Target, Card1 endonuclease domain-containing protein from Pseudomonadota: MYDFSFVAKCFHNRKESNIRLIVQTAPAIRRFFGGEWLEWYALMSGLQYIKERQKRFSCARNLAITLQNDETYELDVFMLVDGKLPVCIECKTGEFRQNIDRYLTLRKRLGIGRGNFIMCIAGLSEEHARGLTATYDLTFTNEQELPTQLARIF

Starting minibinder: SRELIRRRIAFLEKNIPFLEELKEEQERAEAEGDYDVGNYMSSEQLQEIIDYFKSLRDQLKAL

Predicted starting complex, target first:
């Protein structure tokens, strides 16, 4: 069971994290090049489409979700568009295969359509992305094709 | 590499004015008492991201 009304409240927890990031300049550069840039890229790409399509939205980075069975997940980018359409973008700059089954389970538990749960894998070829998408019932993409996938959603 | 750094600076420079535009829209809604803009980022949260992007931009340009 899921209720997306909590997303606006979870955004306040990100505010504390954002404040801490602002004051940690040298570690921030290391985190940014180590993978955080892809999360920001995904968020900015989503916001651009939401604004272009004049949609209302809530979003969160690094959203922690605890399900009723106490299973926990951390989502890199979560958006709730027009108060009703959830979009998840998980960003990986390295190995990703160990987590696929967990995120497929999460997608199904949250009732999110496969086109709205995106695994954005830096450097993944389009051929591999198509194969993984067909295999796992999640949407796989890379950073170059992420805007195209988002355009289908928004 | 220098090309990667340049690309990251370009990303930040492109998105800073975009975020400033979003913040101004949010500030207008907040000033008009439309607090049920509701599931948006607040103007304060947008400003924090803007400040973070500007800090990253400046640090990368110093490399």
């Amino acid at each position: 069971m899921y209720d997306f009304s909590f997303v606006a409240k979870c955004f306040h927890n990100r505010k504390e994290s954002n404040i801490r990031l602002i004051v940690q300049t040298a570690p921030a550069i290391r985190r940014f090049f180590g993978g955080e840039w892809l999360e920001w890229y995904a968020l900015m790409s989503g916001l651009q489409y939401i604004k272009e399509r004049q949609k209302r939205f809530s979003c969160a980075r690094n959203l922690a979700i605890t399900l009723q069975n106490d299973e926990t997940y951390e989502l890199d980018v979560f958006m709730l568009v027009d108060g009703k359409l959830p979009v998840c973008i998980e960003c990986k700059t390295g190995e990703f295969r160990q987590n696929i089954d967990r995120y497929l389970t999460l997608r199904k538990r949250l009732g999110i359509g496969r086109g709205n749960f995106i695994m954005c894998i830096a450097g993944l070829s389009e051929e591999h992305a198509r194969g993984l998408t067909a295999t796992y019932d999640l949407t796989f993409t890379n950073e170059q094709e992420l805007p195209t996938q988002l355009a289908r959603i928004f | 590499s220098r090309e990667l750094i340049r690309r990251r600076i370009a990303f930040l420079e492109k998105n800073i004015p975009f975020l400033e535009e979003l913040k101004e829209e949010q500030e207008r809604a907040e000033a008009e008492g439309d607090y049920d803009v509701g599931n948006y980022m607040s103007s304060e949260q947008l400003q924090e991201i803007i400040d973070y992007f500007k800090s990253l931009r400046d640090q990368l340009k110093a490399l």

Every structure and every effect on binding described here is predicted by computation, not measured.

## Design 1

Problem: How does the starting binder respond to F11→V and K14→R in helix 1, plus G38→S in the loop?

Solution: The design underperforms in silico by a wide margin. Binder F11 lies against target W40, Y41 and M44, a hydrophobic patch that the short valine no longer reaches. R14 and S38 find no lasting partners, and the binder moves. The lost ring is a plausible cause, though the edits are not separated. The start remains the running best.

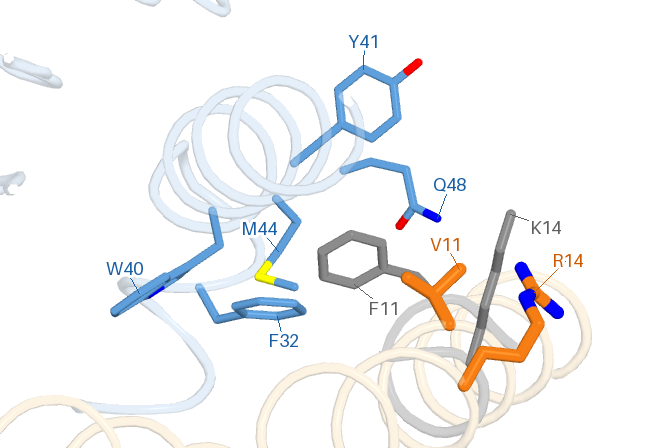
F11→V and K14→R near target W40, Y41, M44 and Q48, with old side chains gray, new ones orange and target residues blue. Dashes in these pictures mark polar contacts in a single prediction; the text counts only contacts that most of the models share.

## Design 2

Problem: What happens with F11→W in helix 1, and Q45→L and F53→V in helix 2?

Solution: Predicted affinity falls sharply. Binder F11 and F53 both normally cover target W40 and M44, so enlarging one ring while removing the other may spoil their fit. The binder cannot be placed reliably, which leaves that idea unchecked.

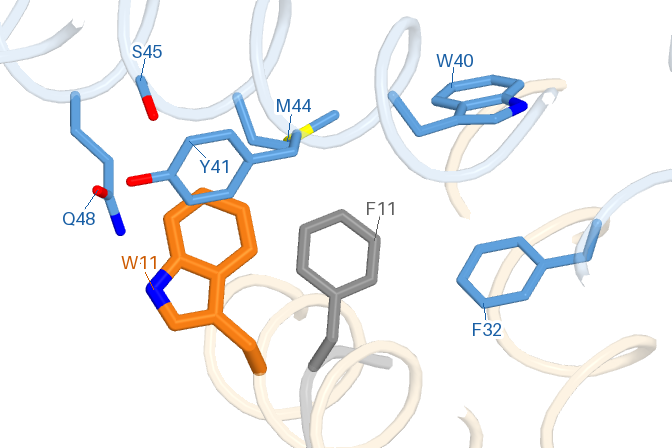
F11→W near target W40, Y41 and M44.

## Design 3

Problem: What follows from N15→Y and F18→R in helix 1, with I49→L in helix 2?

Solution: This design greatly underperforms in silico. In the running best, N15 meets target M44, I49 meets target W40, and F18 spans target L47, Q48 and K51. Arginine would bring positive charge near that lysine, but the prediction settles on no dependable arrangement to inspect.

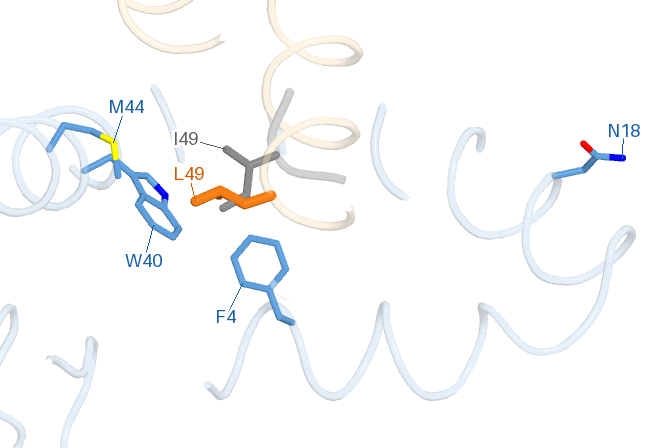
I49→L near target W40 and M44.

## Design 4

Problem: How do F18→Y, E48→D and I49→L fare together?

Solution: They are expected to reduce affinity greatly, and the binder's position is again uncertain. Binder E48 has no regular partner to lose. Tyrosine adds a hydroxyl to the ring beside target L47, while leucine changes the branching against target W40. Either could matter, and I49→L is shared with design 3.

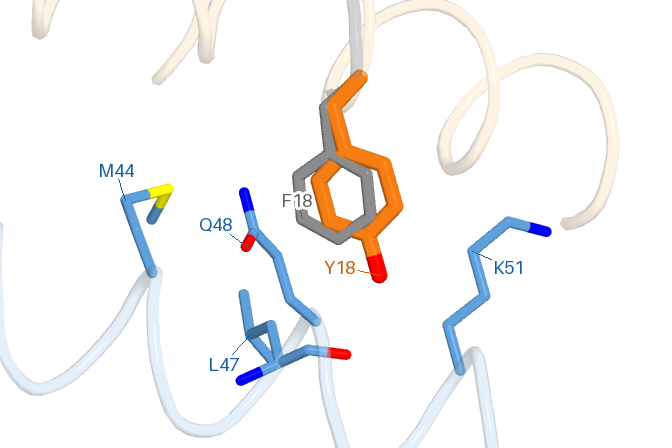
F18→Y near target L47, Q48 and K51, with the variant overlaid on the earlier design's pose.

## Design 5

Problem: What is the effect of F11→L with Q45→I?

Solution: The computed result is far below the running best. Leucine keeps target Y41 but gives up W40 and M44, while I45 merely grazes target H12 in place of K15. Hydrophobicity alone seems insufficient at binder position 11, where the phenyl ring bridges the whole patch.

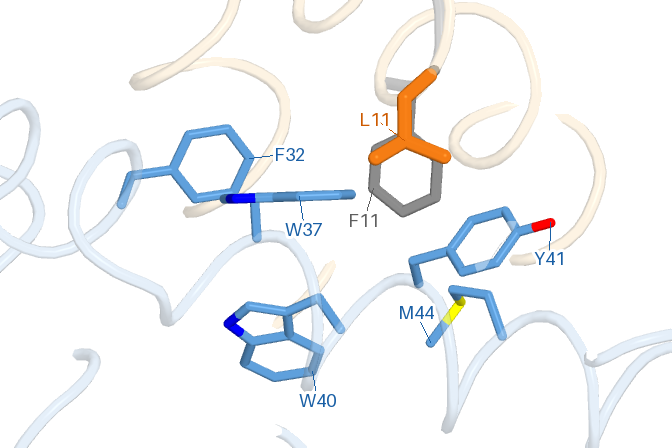
F11→L near target W40, Y41 and M44.

## Design 6

Problem: Where do the loop edits V37→M and N39→Y lead when joined by F53→V?

Solution: The design underperforms in silico. M37 and Y39 turn glancing contacts with target R56 and F57 into fuller ones, but V53 retains only target W40 and loses M44. Weaker packing from helix 2 may outweigh the loop's gains. The start is still the running best.

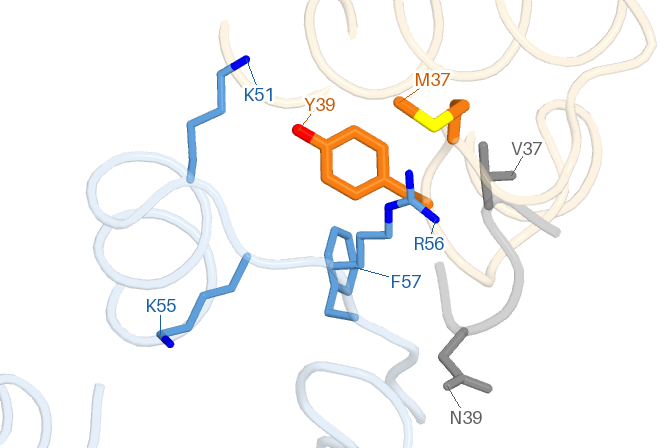
N39→Y and V37→M near target R56 and F57, with the old binder overlaid on the new pose.

## Design 7

Problem: What comes of M41→P in the loop and L60→I near the end of helix 2?

Solution: The pair is expected to enhance affinity. Binder position 41 trades target C59 for F57, and I60 touches both target F32 and F33, where leucine reaches only F33. The binder resettles, losing the hydrogen bond from D36 to the target R56 backbone. Proline may stiffen the loop and isoleucine may suit the aromatic pair, but neither can be credited alone. Both edits carry forward in the new running best.

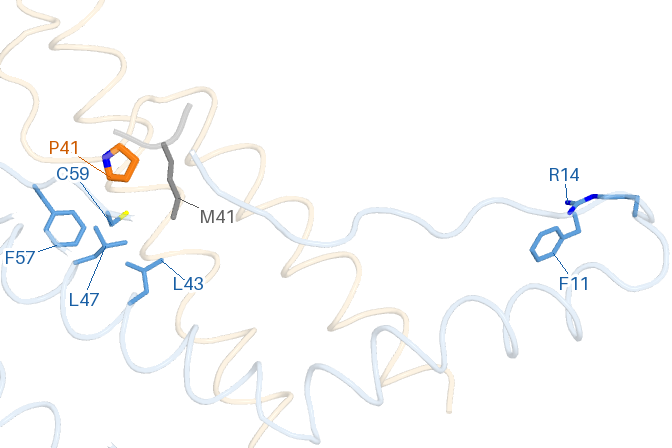
M41→P near target F57 and C59.

## Design 8

Problem: How does the running best take E21→S and L22→E in helix 1, with Y52→D in helix 2?

Solution: It underperforms badly in silico. The salt bridge to target K51 passes from binder position 21 to 22, which gives up target L47. D52 loses tyrosine's hydrogen bond to target E36 and its contact with target W40. A short acid seems ill suited to that acidic and aromatic spot, though the edits at 21 and 22 may contribute.

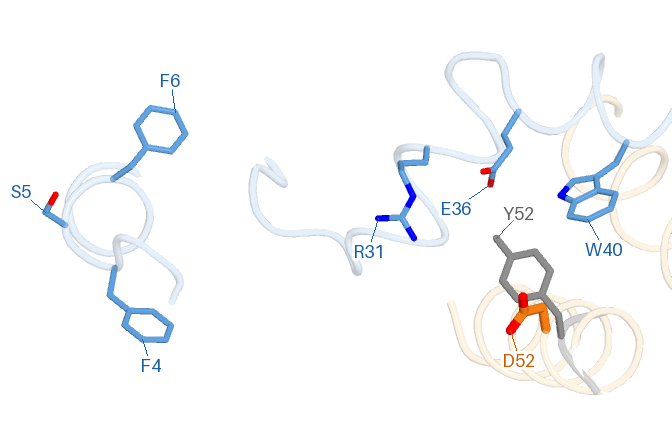
Y52→D near target E36 and W40.

## Design 9

Problem: What do L19→N in helix 1, and E48→S and F53→L in helix 2, do?

Solution: Affinity is predicted to drop. Both L19 and F53 lean on target M44, and neither replacement does, although L53 keeps target W40. Position 48 has no lasting partner either way. As in design 6, uncovering the hydrophobic methionine is a likely cost.

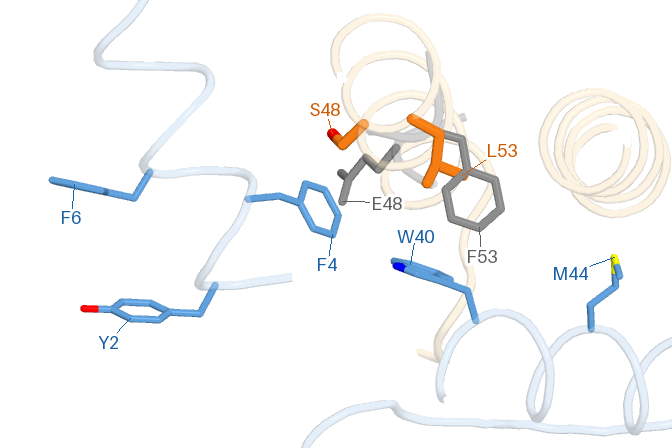
E48→S and F53→L, with target W40 and M44 drawn.

## Design 10

Problem: What results from E21→S, L22→I and the loop edit G38→I?

Solution: This design outperforms the running best in silico. S21 gives up the salt bridge to target K51, while I22 rests against that lysine instead of target L47. I38 only brushes target R56, but as the binder shifts, D36 regains its bond to the R56 backbone, and N39 nestles against target F57 and hydrogen bonds to its backbone. A better-seated loop may explain the gain. All three edits join the running best.

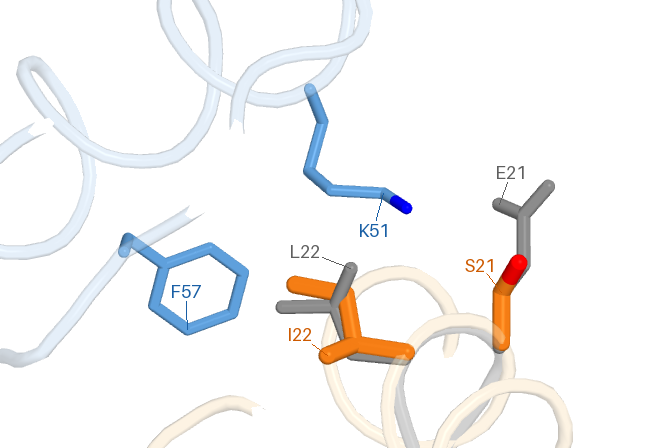
L22→I and E21→S near target K51 and F57, with the old binder overlaid on the new pose.

## Design 11

Problem: How does the combination of F18→L, N39→Y and Y52→E compare?

Solution: It is expected to reduce affinity. L18 keeps target Q48 and K51 but exchanges L47 for M44. Y39 loses asparagine's hold on target F57, and E52 loses tyrosine's on target E36 and W40. A new hydrogen bond from S21 to target K51 apparently does not compensate.

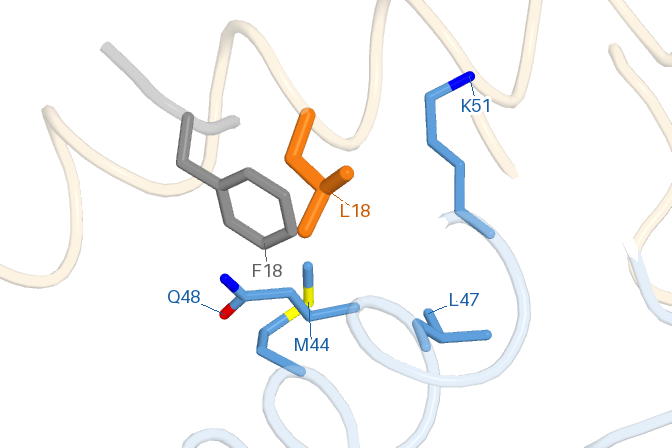
F18→L near target M44, L47, Q48 and K51.

## Design 12

Problem: What if I49→M accompanies F18→L and Y52→E?

Solution: The design underperforms in silico. M49 meets target W40 just as isoleucine does, and L18 again swaps target L47 for M44. E52 now sits close to target E36, where like charges should repel, and the binder loop loses contacts with target R56 and F57.

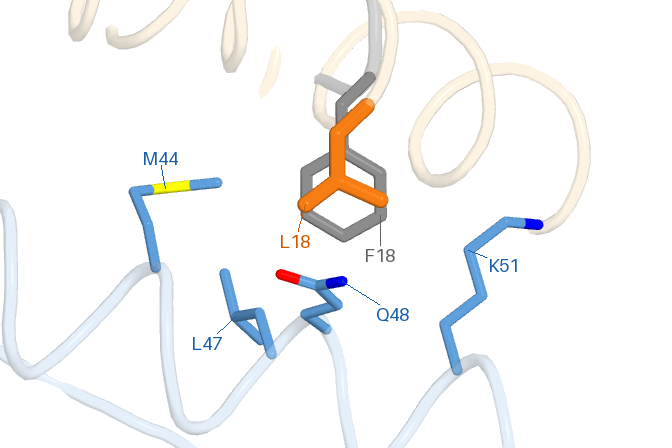
F18→L beside target M44, L47, Q48 and K51.

## Design 13

Problem: What do F18→L and Y52→E do by themselves?

Solution: They too lower predicted affinity. L18 leaves target L47, and E52 again approaches target E36. The pair is therefore enough for a setback without the third edit of design 11 or 12, though its members remain unseparated.

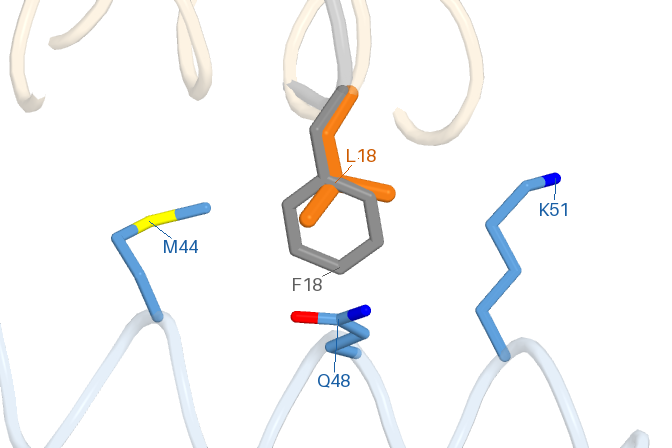
F18→L near target M44, Q48 and K51, with the old binder overlaid on the new pose.

## Design 14

Problem: What happens when Y52→E is paired with the loop edit Y40→H?

Solution: In silico, the design roughly ties the running best, and neither edit is kept. H40 preserves a backbone hydrogen bond with target F57 but loses tyrosine's contacts with target H12, S58 and C59, while binder I38 and N39 form new backbone bonds along that strand. E52 only skims target A28 and W40. Since glutamate is tolerated here, F18→L may be the larger cost in designs 11 to 13, unless the rearranged loop is masking a penalty.

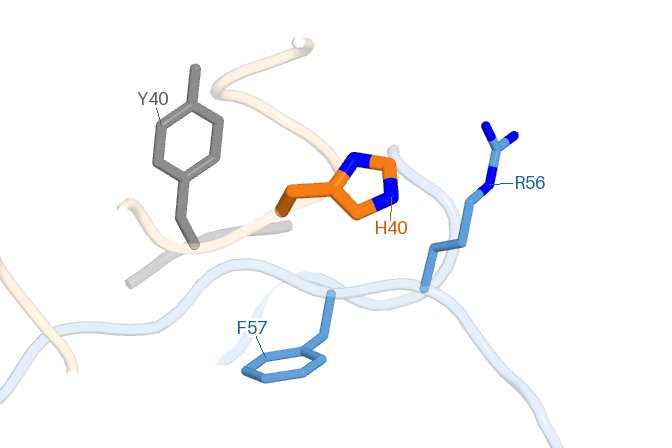
Y40→H near target R56 and F57, with the old binder overlaid on the new pose.

## Design 15

Problem: What is predicted for F11→I with F18→I, both in helix 1?

Solution: A large loss of affinity is expected. Both positions leave their usual partners: I11 lands on target I65, R109 and L110, and I18 barely reaches target T66. This move to another surface suggests that the rings help hold helix 1 along the target helix running from W40 to K51.

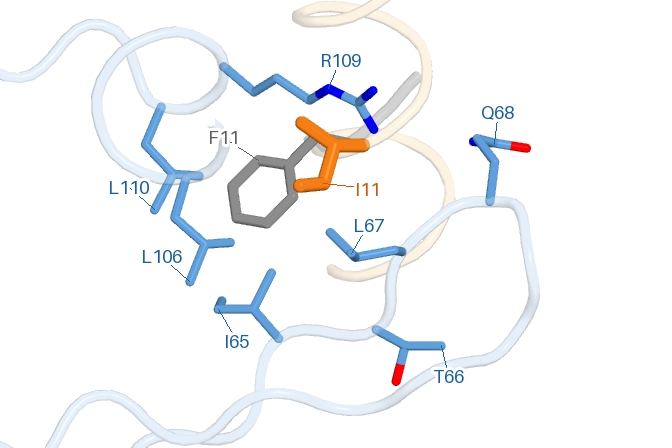
F11→I near target I65, R109 and L110, with the old binder overlaid on the new pose.

## Design 16

Problem: How do D36→E and I38→L in the loop fare with Q59→R in helix 2?

Solution: They underperform in silico. The longer acid at binder position 36 loses the bond to the target R56 backbone, L38 stays peripheral, and R59 meets target T25 instead of I29. Binder Y40 also loses its backbone bond with target F57, although N39 gains one. These mixed changes point to no single cause.

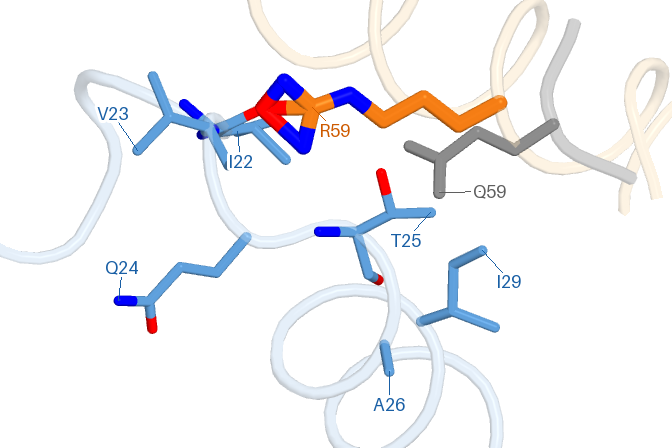
Q59→R near target T25 and I29.

## Design 17

Problem: What is the outcome of the neighbouring loop edits N39→Q and Y40→F?

Solution: Predicted affinity is essentially unchanged, and the running best stands. Q39 hydrogen bonds to target S58 instead of F57, and F40 keeps only the backbone bond with target C59. Meanwhile, binder I22 picks up target F57 and P41 reaches target C59. The loop seems to have several comparable ways of lying along this strand.

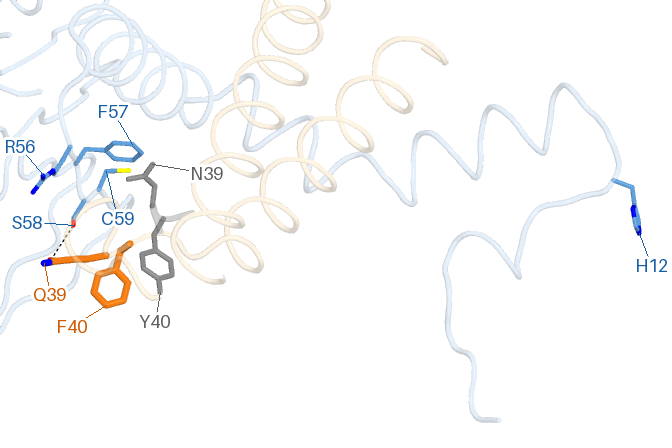
Y40→F and N39→Q near target F57, S58 and C59.

## Design 18

Problem: What about D36→N in the loop with L56→Y in helix 2?

Solution: The design falls far short of the running best in silico. Binder L56 fits against target A28 and F32, whereas tyrosine finds no stable contact and may be too bulky. N36 loses the bond to target R56, but designs 7, 14 and 17 lose it without a setback, which makes L56→Y the likelier cause.

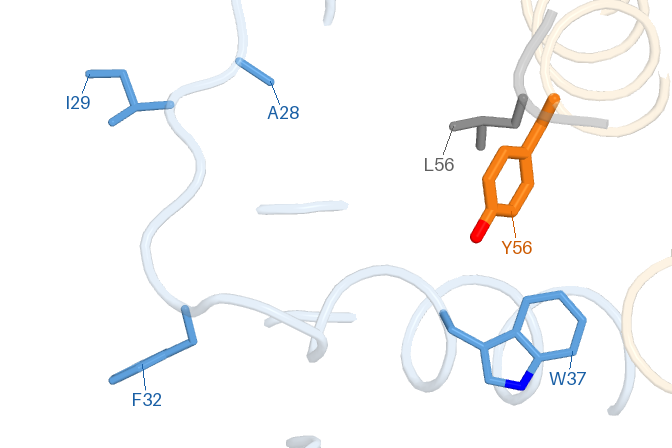
L56→Y near target A28 and F32.

## Design 19

Problem: How does the binder respond to I38→K and I60→V?

Solution: These edits are expected to reduce affinity. The smaller V60 keeps target F33 but loses F32. K38 only grazes target F57 and adds positive charge to a loop that runs past target R56, and the hydrogen bonds from binder D36 and N39 disappear. Either edit could be responsible.

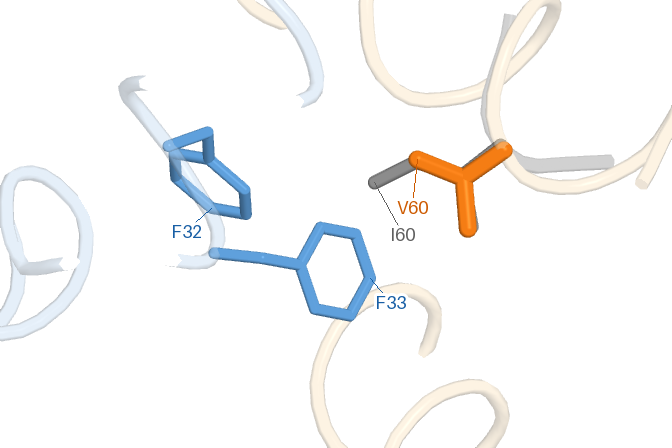
I60→V near target F32 and F33.

## What this target wants

The best design overall is design 10, which carries E21→S, L22→I, G38→I, M41→P and L60→I and outperforms the start in silico.

Final sequence: SRELIRRRIAFLEKNIPFLESIKEEQERAEAEGDYDVINYPSSEQLQEIIDYFKSLRDQIKAL

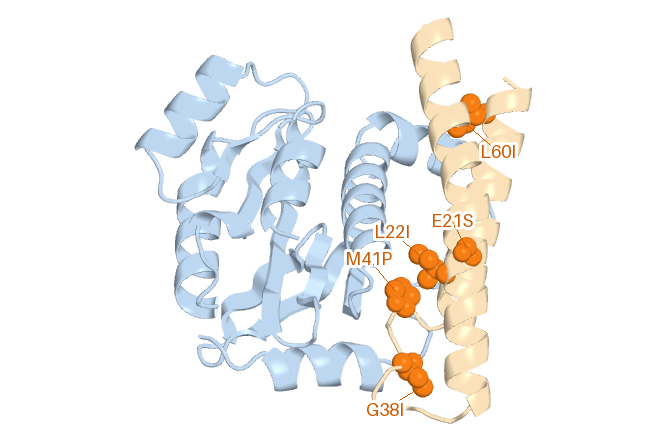
The whole final complex, with the target pale blue, the binder pale orange and side chains that differ from the start as orange spheres.

The predictions favor a close hydrophobic fit over target W40, Y41 and M44, supplied by binder F11, L19, I49 and F53. Phenylalanine is preferred at binder positions 11 and 53, and also at 18, which spans target L47, Q48 and K51. Every design replacing one of these rings underperforms, though always with other edits present.

Around target A28, F32 and F33, the predictions favor medium-sized aliphatic side chains, binder L56 and I60, with L4 and R8 also resting on this region. Target K51 is met by the nonpolar I22 and a salt bridge from E25, and the salt bridge from position 21 appears dispensable. Binder Y52 offers a hydroxyl to target E36 and a ring to target W40, although glutamate is tolerated there in one setting.

The binder loop, with I38 and P41, does well in the predictions when it hydrogen bonds to the target backbone from R56 to C59, and positions 39 and 40 allow some variation. The changes to avoid are those that uncover target M44, replace the phenylalanines, add bulk at binder position 56 or bring an acid close to target E36.